Scientist: The target is a DUF3895 domain-containing protein from Bacillaceae, possibly just one domain of it: MGQISFEDLFAEQAKEKRESTPTPLYKEILALIESEISSALEICECLIESGQVSNERYSSNKPKAYPKICSLLDEMVQQGNVIFIADKNKKDRIYRLNKK

The starting design is an 89-residue minibinder: SLYTMRPISNKEFGYDEGKSDKADPFLIESDKSNYYLVFDPEKNGRISINLFDDDRYPLRYIEFSKKRAEEFKRLALKDPEALIRAYNQ

A model of the two together, with the target as the first chain:
């Protein structure tokens, strides 16, 4: 009982995710992928324009939402709905719909 | 490999002071590679935690309650190697 580990924390979070419903943001990202927008950075810009994510940015001008959007895209890859294609010069992850 | 974790300034991480909420960034150093672990300011009772590689490329995003994020920080300071082993890259 005495120690909590990183594995314990991650397992707890995975349980929370498994028990939650898909967020509106998740659904919007999937819709953008279905419309053939493949760039995670472009997805961020679309969501900023629609007001669904904040327009806060790093000093490089990259949206602060970008890591969260990438995390959601990676969940979609894990679920088999999306395919990771490439990381364009380590600046923009590219994804596409997993067509069956 | 020996891992260390220490706080760094927002400027050292690359945040522009005065433009956004201040984060709490840390540098994780090892003989193989470096990482940044960044705790964003609390928003709605939750703290966003980002892991970056040495080029500040995002590797992992995690969101916890404030209490859980504080536990995460404490564990990472105690054993940053365990943290890196637990993340997939």
């Amino acid at each position: 009982m005495g120690q909590i580990s990183f594995e314990d924390l991650f397992a707890e979070q995975a349980k929370e995710k498994r028990e939650s419903t898909p967020t509106p943001l998740y659904k919007e990202i999937l819709a953008l992928i279905e419309s053939e927008i493949s760039s995670a950075l472009e997805i961020c810009e679309c969501l900023i324009e629609s007001g669904q994510v904040s327009n806060e940015r790093y000093s490089s001008n990259k949206p602060k939402a970008y890591p969260k959007i990438c995390s959601l895209l990676d969940e979609m890859v894990q679920q088999g709905n999306v395919i990771f294609i490439a990381d364009k010069n380590k600046k923009d992850r590219i994804y596409r719909l997993n067509k069956k | 490999s020996l891992y260390t974790m220490r706080p760094i300034s927002n400027k050292e991480f690359g945040y522009d002071e005065g433009k956004s909420d201040k984060a709490d960034p840390f540098l994780i150093e090892s003989d193989k590679s470096n990482y940044y672990l960044v705790f964003d300011p609390e928003k709605n009772g939750r703290i966003s935690i980002n892991l970056f590689d040495d080029d500040r490329y995002p590797l992992r995003y995690i969101e916890f309650s404030k209490k859980r994020a504080e536990e995460f920080k404490r564990l990472a300071l105690k054993d940053p190697e365990a943290l890196i082993r637990a993340y997939n890259q």

How does it sit?

Colleague: Its helices cover the target's F6, L9 and F10, a strand runs past target Q13, P67 and K68, and loops reach target Y58, S59, K90 and R93. These structures are predictions, and every effect on binding is computed from them rather than measured.

Scientist: With that as the reference, what about D40E/Y87W? Binder D40 has no steady contact, and Y87 grazes target F10.

Colleague: The pair is expected to help and becomes the reference. E40 forms a salt bridge with target K64, despite lying near target E56, and W87 packs against target F10. Longer reach or a broader ring could be responsible.

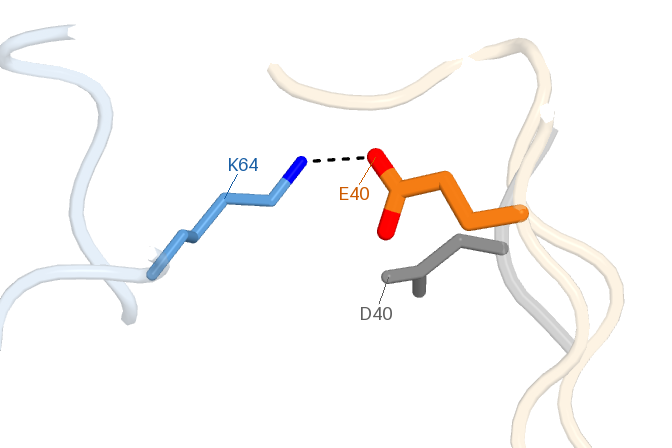
D40E beside target K64, with the old side chain gray, the new one orange and target residues blue. Throughout, dashed lines are the polar contacts of just the one model drawn; the text counts only contacts that most of the models share.

Scientist: And Y61E/R68K? Binder Y61 lies against target P67, K68 and S71, while binder R68 pairs with target E12.

Colleague: That is expected to hurt badly, and no reliable pose emerges. Losing the tyrosine's broad surface is a plausible cause, though the mutations aren't separated.

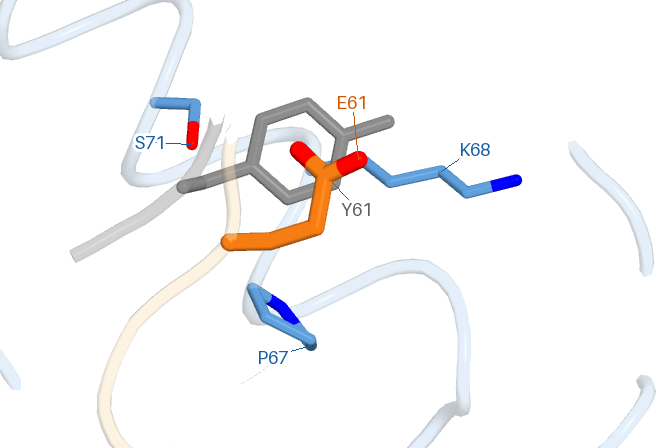
Y61E with target P67, K68 and S71.

Scientist: What does Y15I do? That loop tyrosine rests on target Y58 and K64.

Colleague: It is expected to enhance affinity greatly, so it joins the reference. Isoleucine keeps those partners, while binder D16 gains a hydrogen bond to target S59 and binder D55 regains a salt bridge to target K90. A compact side chain may let the loop settle better.

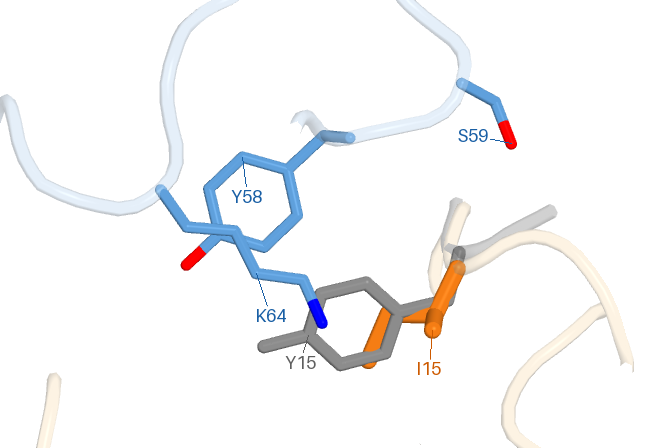
Y15I with target Y58, S59 and K64.

Scientist: Consider N10L/F64Y. Binder N10 has no lasting contact, and F64 touches target L9 and Q13.

Colleague: This candidate is expected to reduce affinity. L10 finds no partner, and Y64 keeps its packing while adding a hydrogen bond to the backbone of target L9. Binder A76 loses target F6, but the contacts offer no clear explanation.

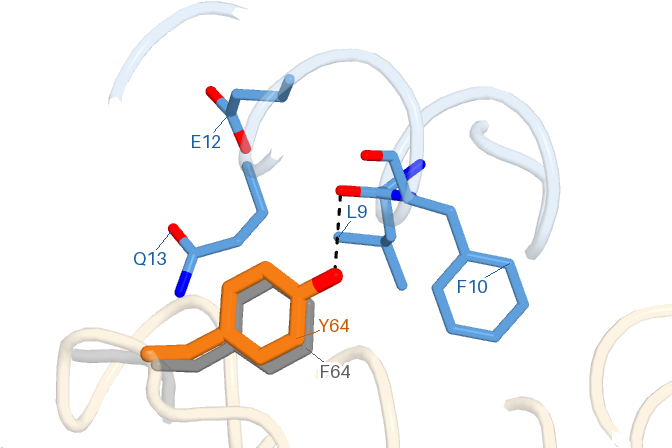
F64Y with target L9, F10, E12 and Q13.

Scientist: How about F13Y/E40D? Binder F13 leans on target Y58, and E40 bridges to target K64.

Colleague: A large drop in affinity is expected, with a different pose. Y13 still meets target Y58, but D40 makes no steady contact. The shorter acid or the added hydroxyl might be responsible.

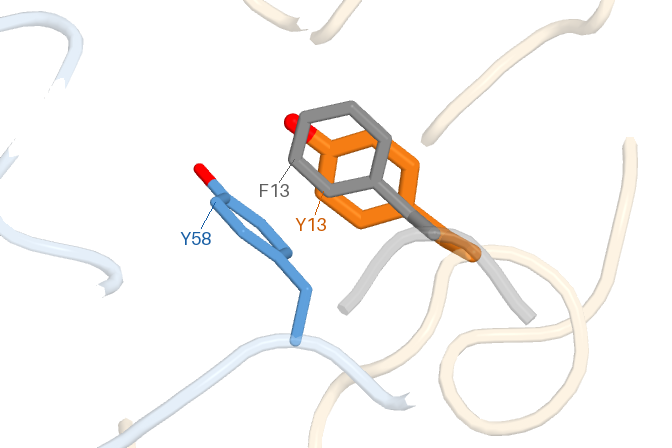
F13Y near target Y58, with the old binder laid onto the new pose.

Scientist: What happens with F72E? That binder ring sits among target F6, L9 and F10.

Colleague: It is expected to hurt severely. Glutamate retains only target L9, and binder E63 and F64 lose target Q13. A charge probably compensates poorly for an aromatic ring in such a hydrophobic patch.

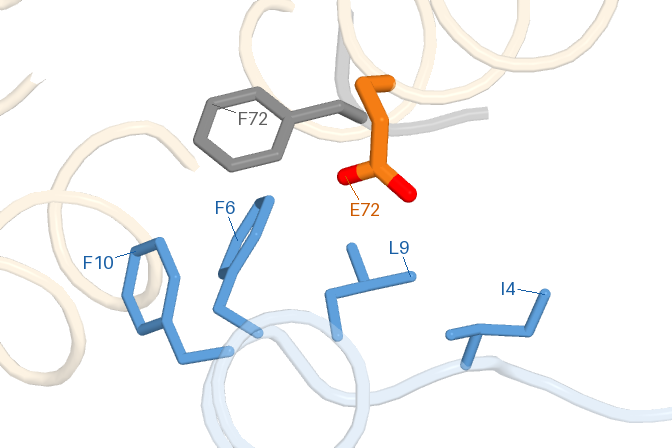
F72E with target I4, F6, L9 and F10.

Scientist: Take I62H, where the binder's isoleucine contacts target F10 and Q13.

Colleague: Affinity is expected to fall sharply, and the complex has no dependable pose. A flat, polar ring presumably fits poorly where a branched hydrocarbon sat.

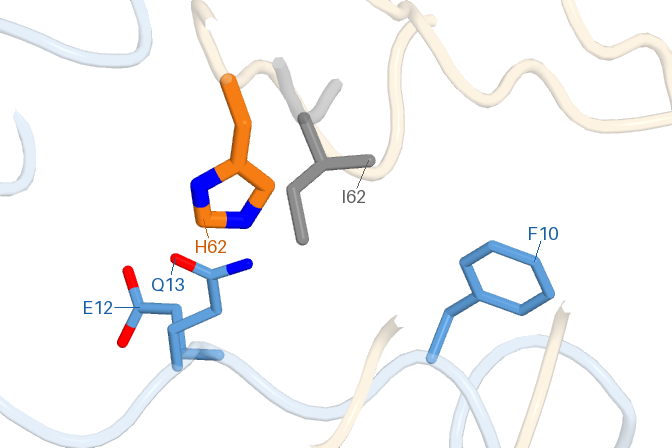
I62H with target F10, E12 and Q13.

Scientist: And I15A/E63Q? Binder I15 touches target Y58 and K64. E63 has a backbone hydrogen bond to target Q13 and a salt bridge to target K68.

Colleague: Together they are expected to hurt greatly. A15 loses steady contact, and Q63 merely brushes target Q13. Lost packing and lost charge could both contribute.

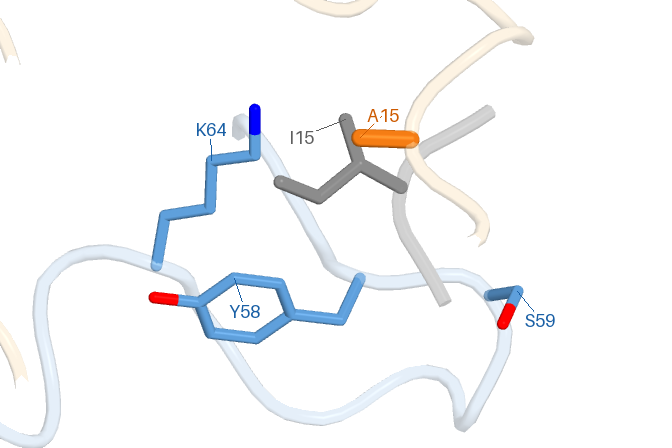
I15A with target Y58, S59 and K64.

Scientist: What of L75Y? The binder's leucine covers target I4, S5 and F6.

Colleague: Affinity is expected to stay about level, so the reference stands. Tyrosine keeps target I4 and F6 and trades S5 for L9, suggesting this position tolerates different large side chains.

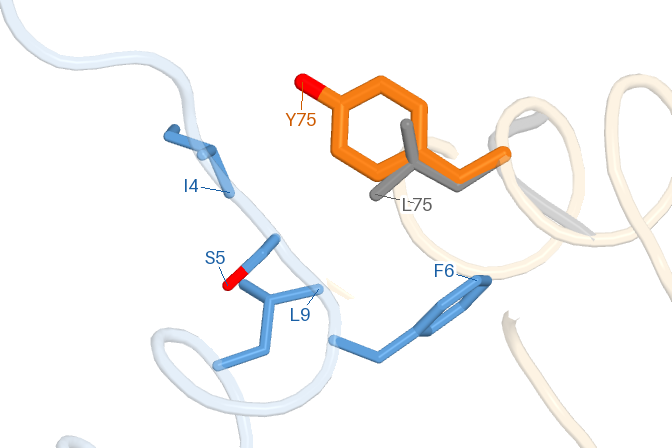
L75Y with target I4, S5, F6 and L9.

Scientist: Suppose the mutation is E63T, at the binder glutamate that engages target Q13 and K68.

Colleague: That is expected to hurt. Threonine preserves the backbone hydrogen bond but cannot form the salt bridge, and binder I15 slips off target K64. The charge pairing seems useful, consistent with the glutamine candidate.

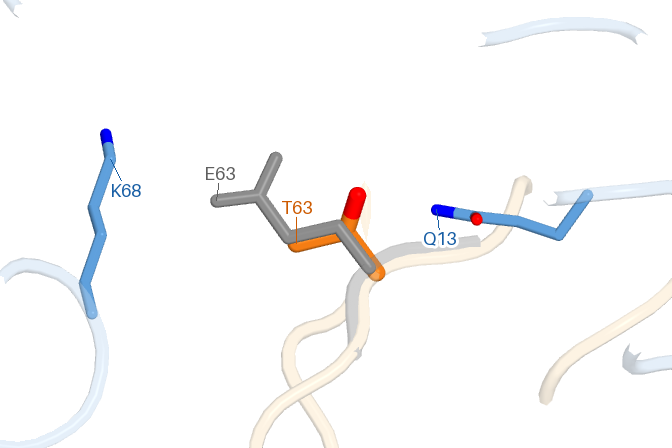
E63T with target Q13 and K68.

Scientist: How does I15F/W87F fare? Binder I15 meets target Y58 and K64, and W87 meets target F10.

Colleague: It is expected to reduce affinity substantially. The phenylalanines keep those partners, but binder D16 loses its hydrogen bond to target S59. That bond is also absent with Y15, so a ring may unsettle the loop, though W87F could share the blame.

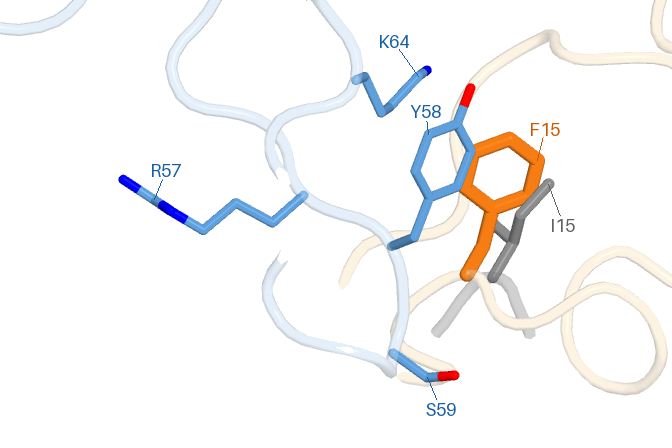
I15F with target R57, Y58, S59 and K64.

Scientist: What about R46A/R68L? Binder R46 hardly reaches target Q13, and R68 forms a salt bridge with target E12.

Colleague: These are expected to enhance affinity, and both enter the reference. A46 makes no steady contact, while L68 packs against target E12 and Q13. Binder F64 also gains target F10, and E71 gains target L9. Closer packing may outweigh the lost bridge, but neither mutation can be credited alone.

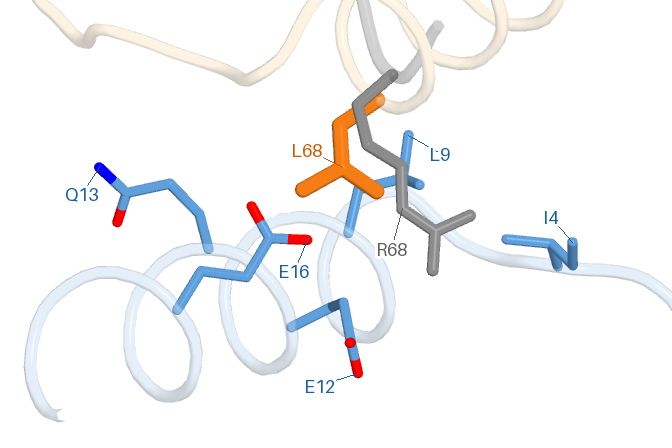
R68L with target I4, L9, E12, Q13 and E16.

Scientist: Consider Y61R/A76I. Binder Y61 spans target P67, K68 and S71, and A76 touches target F6.

Colleague: The pair is expected to hurt considerably. I76 still touches target F6, but R61 loses target P67 and puts positive charge beside target K68. Polar contacts elsewhere also disappear. Both charged replacements hint that position 61 prefers a ring, although each has a companion mutation.

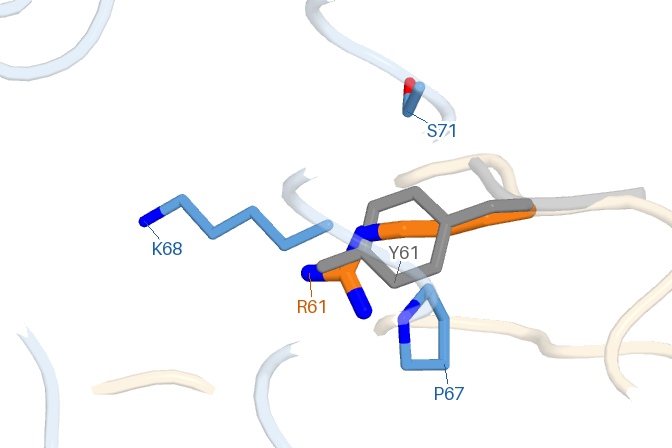
Y61R with target P67, K68 and S71.

Scientist: And Y57F/L68V? Binder Y57 hydrogen-bonds to target D87 and R93 and lies against K90. L68 rests on target E12 and Q13.

Colleague: Expect a steep loss of affinity. F57 only skims target D87 and K90, V68 grazes target L9, and binder D53 and D55 lose their bridges to target K90. The tyrosine hydroxyl may anchor this loop, though valine could also contribute.

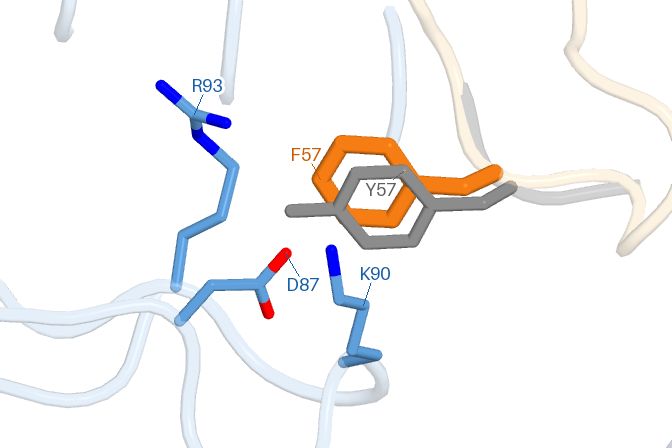
Y57F with target D87, K90 and R93.

Scientist: What does I62V do to the binder's contact with target F10 and Q13?

Colleague: It is expected to reduce affinity. Valine keeps target Q13 but loses F10. Together with the histidine result, this suggests a need for both nonpolar character and sufficient reach.

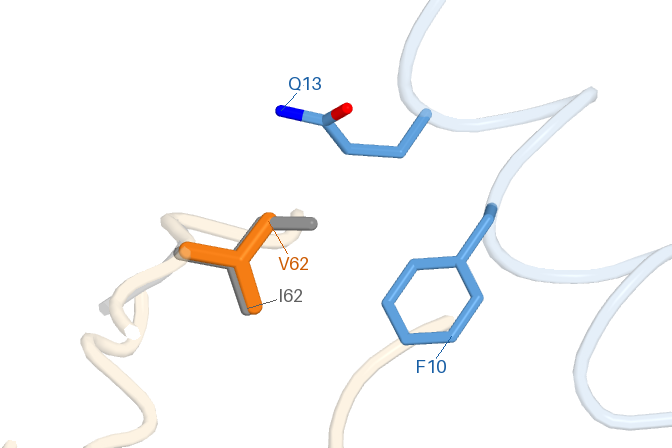
I62V with target F10 and Q13.

Scientist: How about N50W? The binder's asparagine sits against target P67.

Colleague: This one is expected to hurt a great deal. Tryptophan adds contact with target K68, but the pose shifts, separating binder F13 from target Y58 and binder G14 from target S59. Its bulk probably pushes the interface out of alignment.

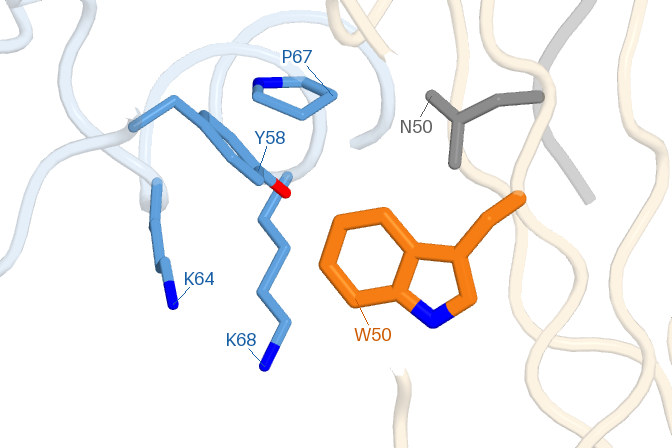
N50W with target Y58, K64, P67 and K68.

Scientist: And L68I, at the binder leucine lying on target E12 and Q13?

Colleague: It is expected to make little difference, and the reference stays. Isoleucine just brushes target L9, and some neighboring packing disappears, so leucine's particular contacts seem dispensable.

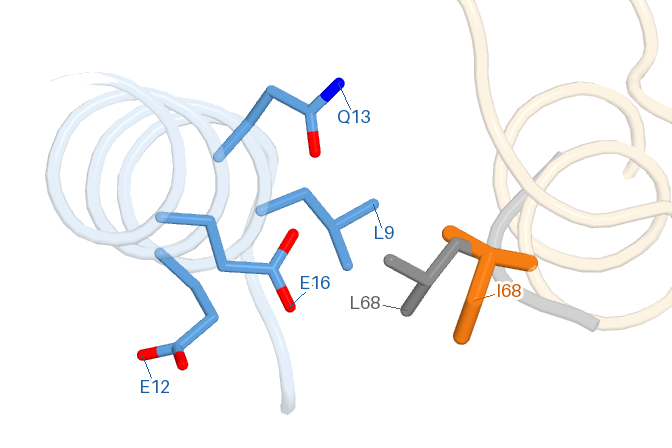
L68I with target L9, E12, Q13 and E16.

Scientist: Which design is best overall?

Colleague: The one carrying Y15I/D40E/R46A/R68L/Y87W, which has a confidently predicted interface and is expected to bind much better than the start. Its sequence is: SLYTMRPISNKEFGIDEGKSDKADPFLIESDKSNYYLVFEPEKNGAISINLFDDDRYPLRYIEFSKKLAEEFKRLALKDPEALIRAWNQ

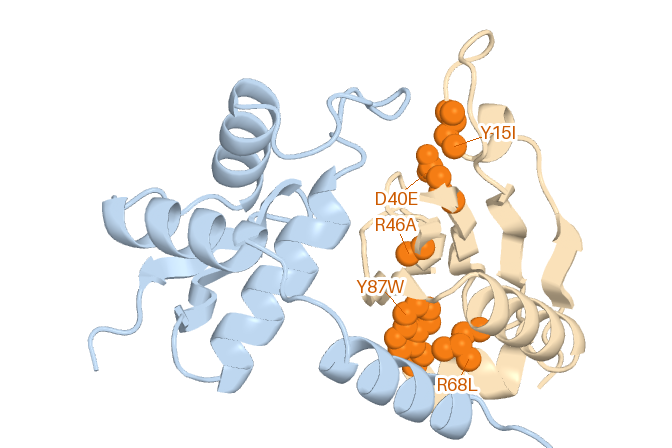
The final complex, with the target pale blue, the binder pale orange and side chains that differ from the start as orange spheres.

Scientist: What does this target want from a binder?

Colleague: The predictions favor hydrophobic cover for target F6, L9 and F10, especially from binder F72 and I62, with leucine or tyrosine at 75 and leucine or isoleucine at 68. They favor compact, branched I15 beside target Y58 and acidic E63 facing target K68. Less certainly, because these mutations come in pairs, they favor binder Y61 over target P67, Y57's hydroxyl between target D87 and R93, E40 reaching target K64, and W87 on target F10. They disfavor charge at binder position 72, a polar or shorter side chain at 62, tyrosine at 15, and bulk at 50.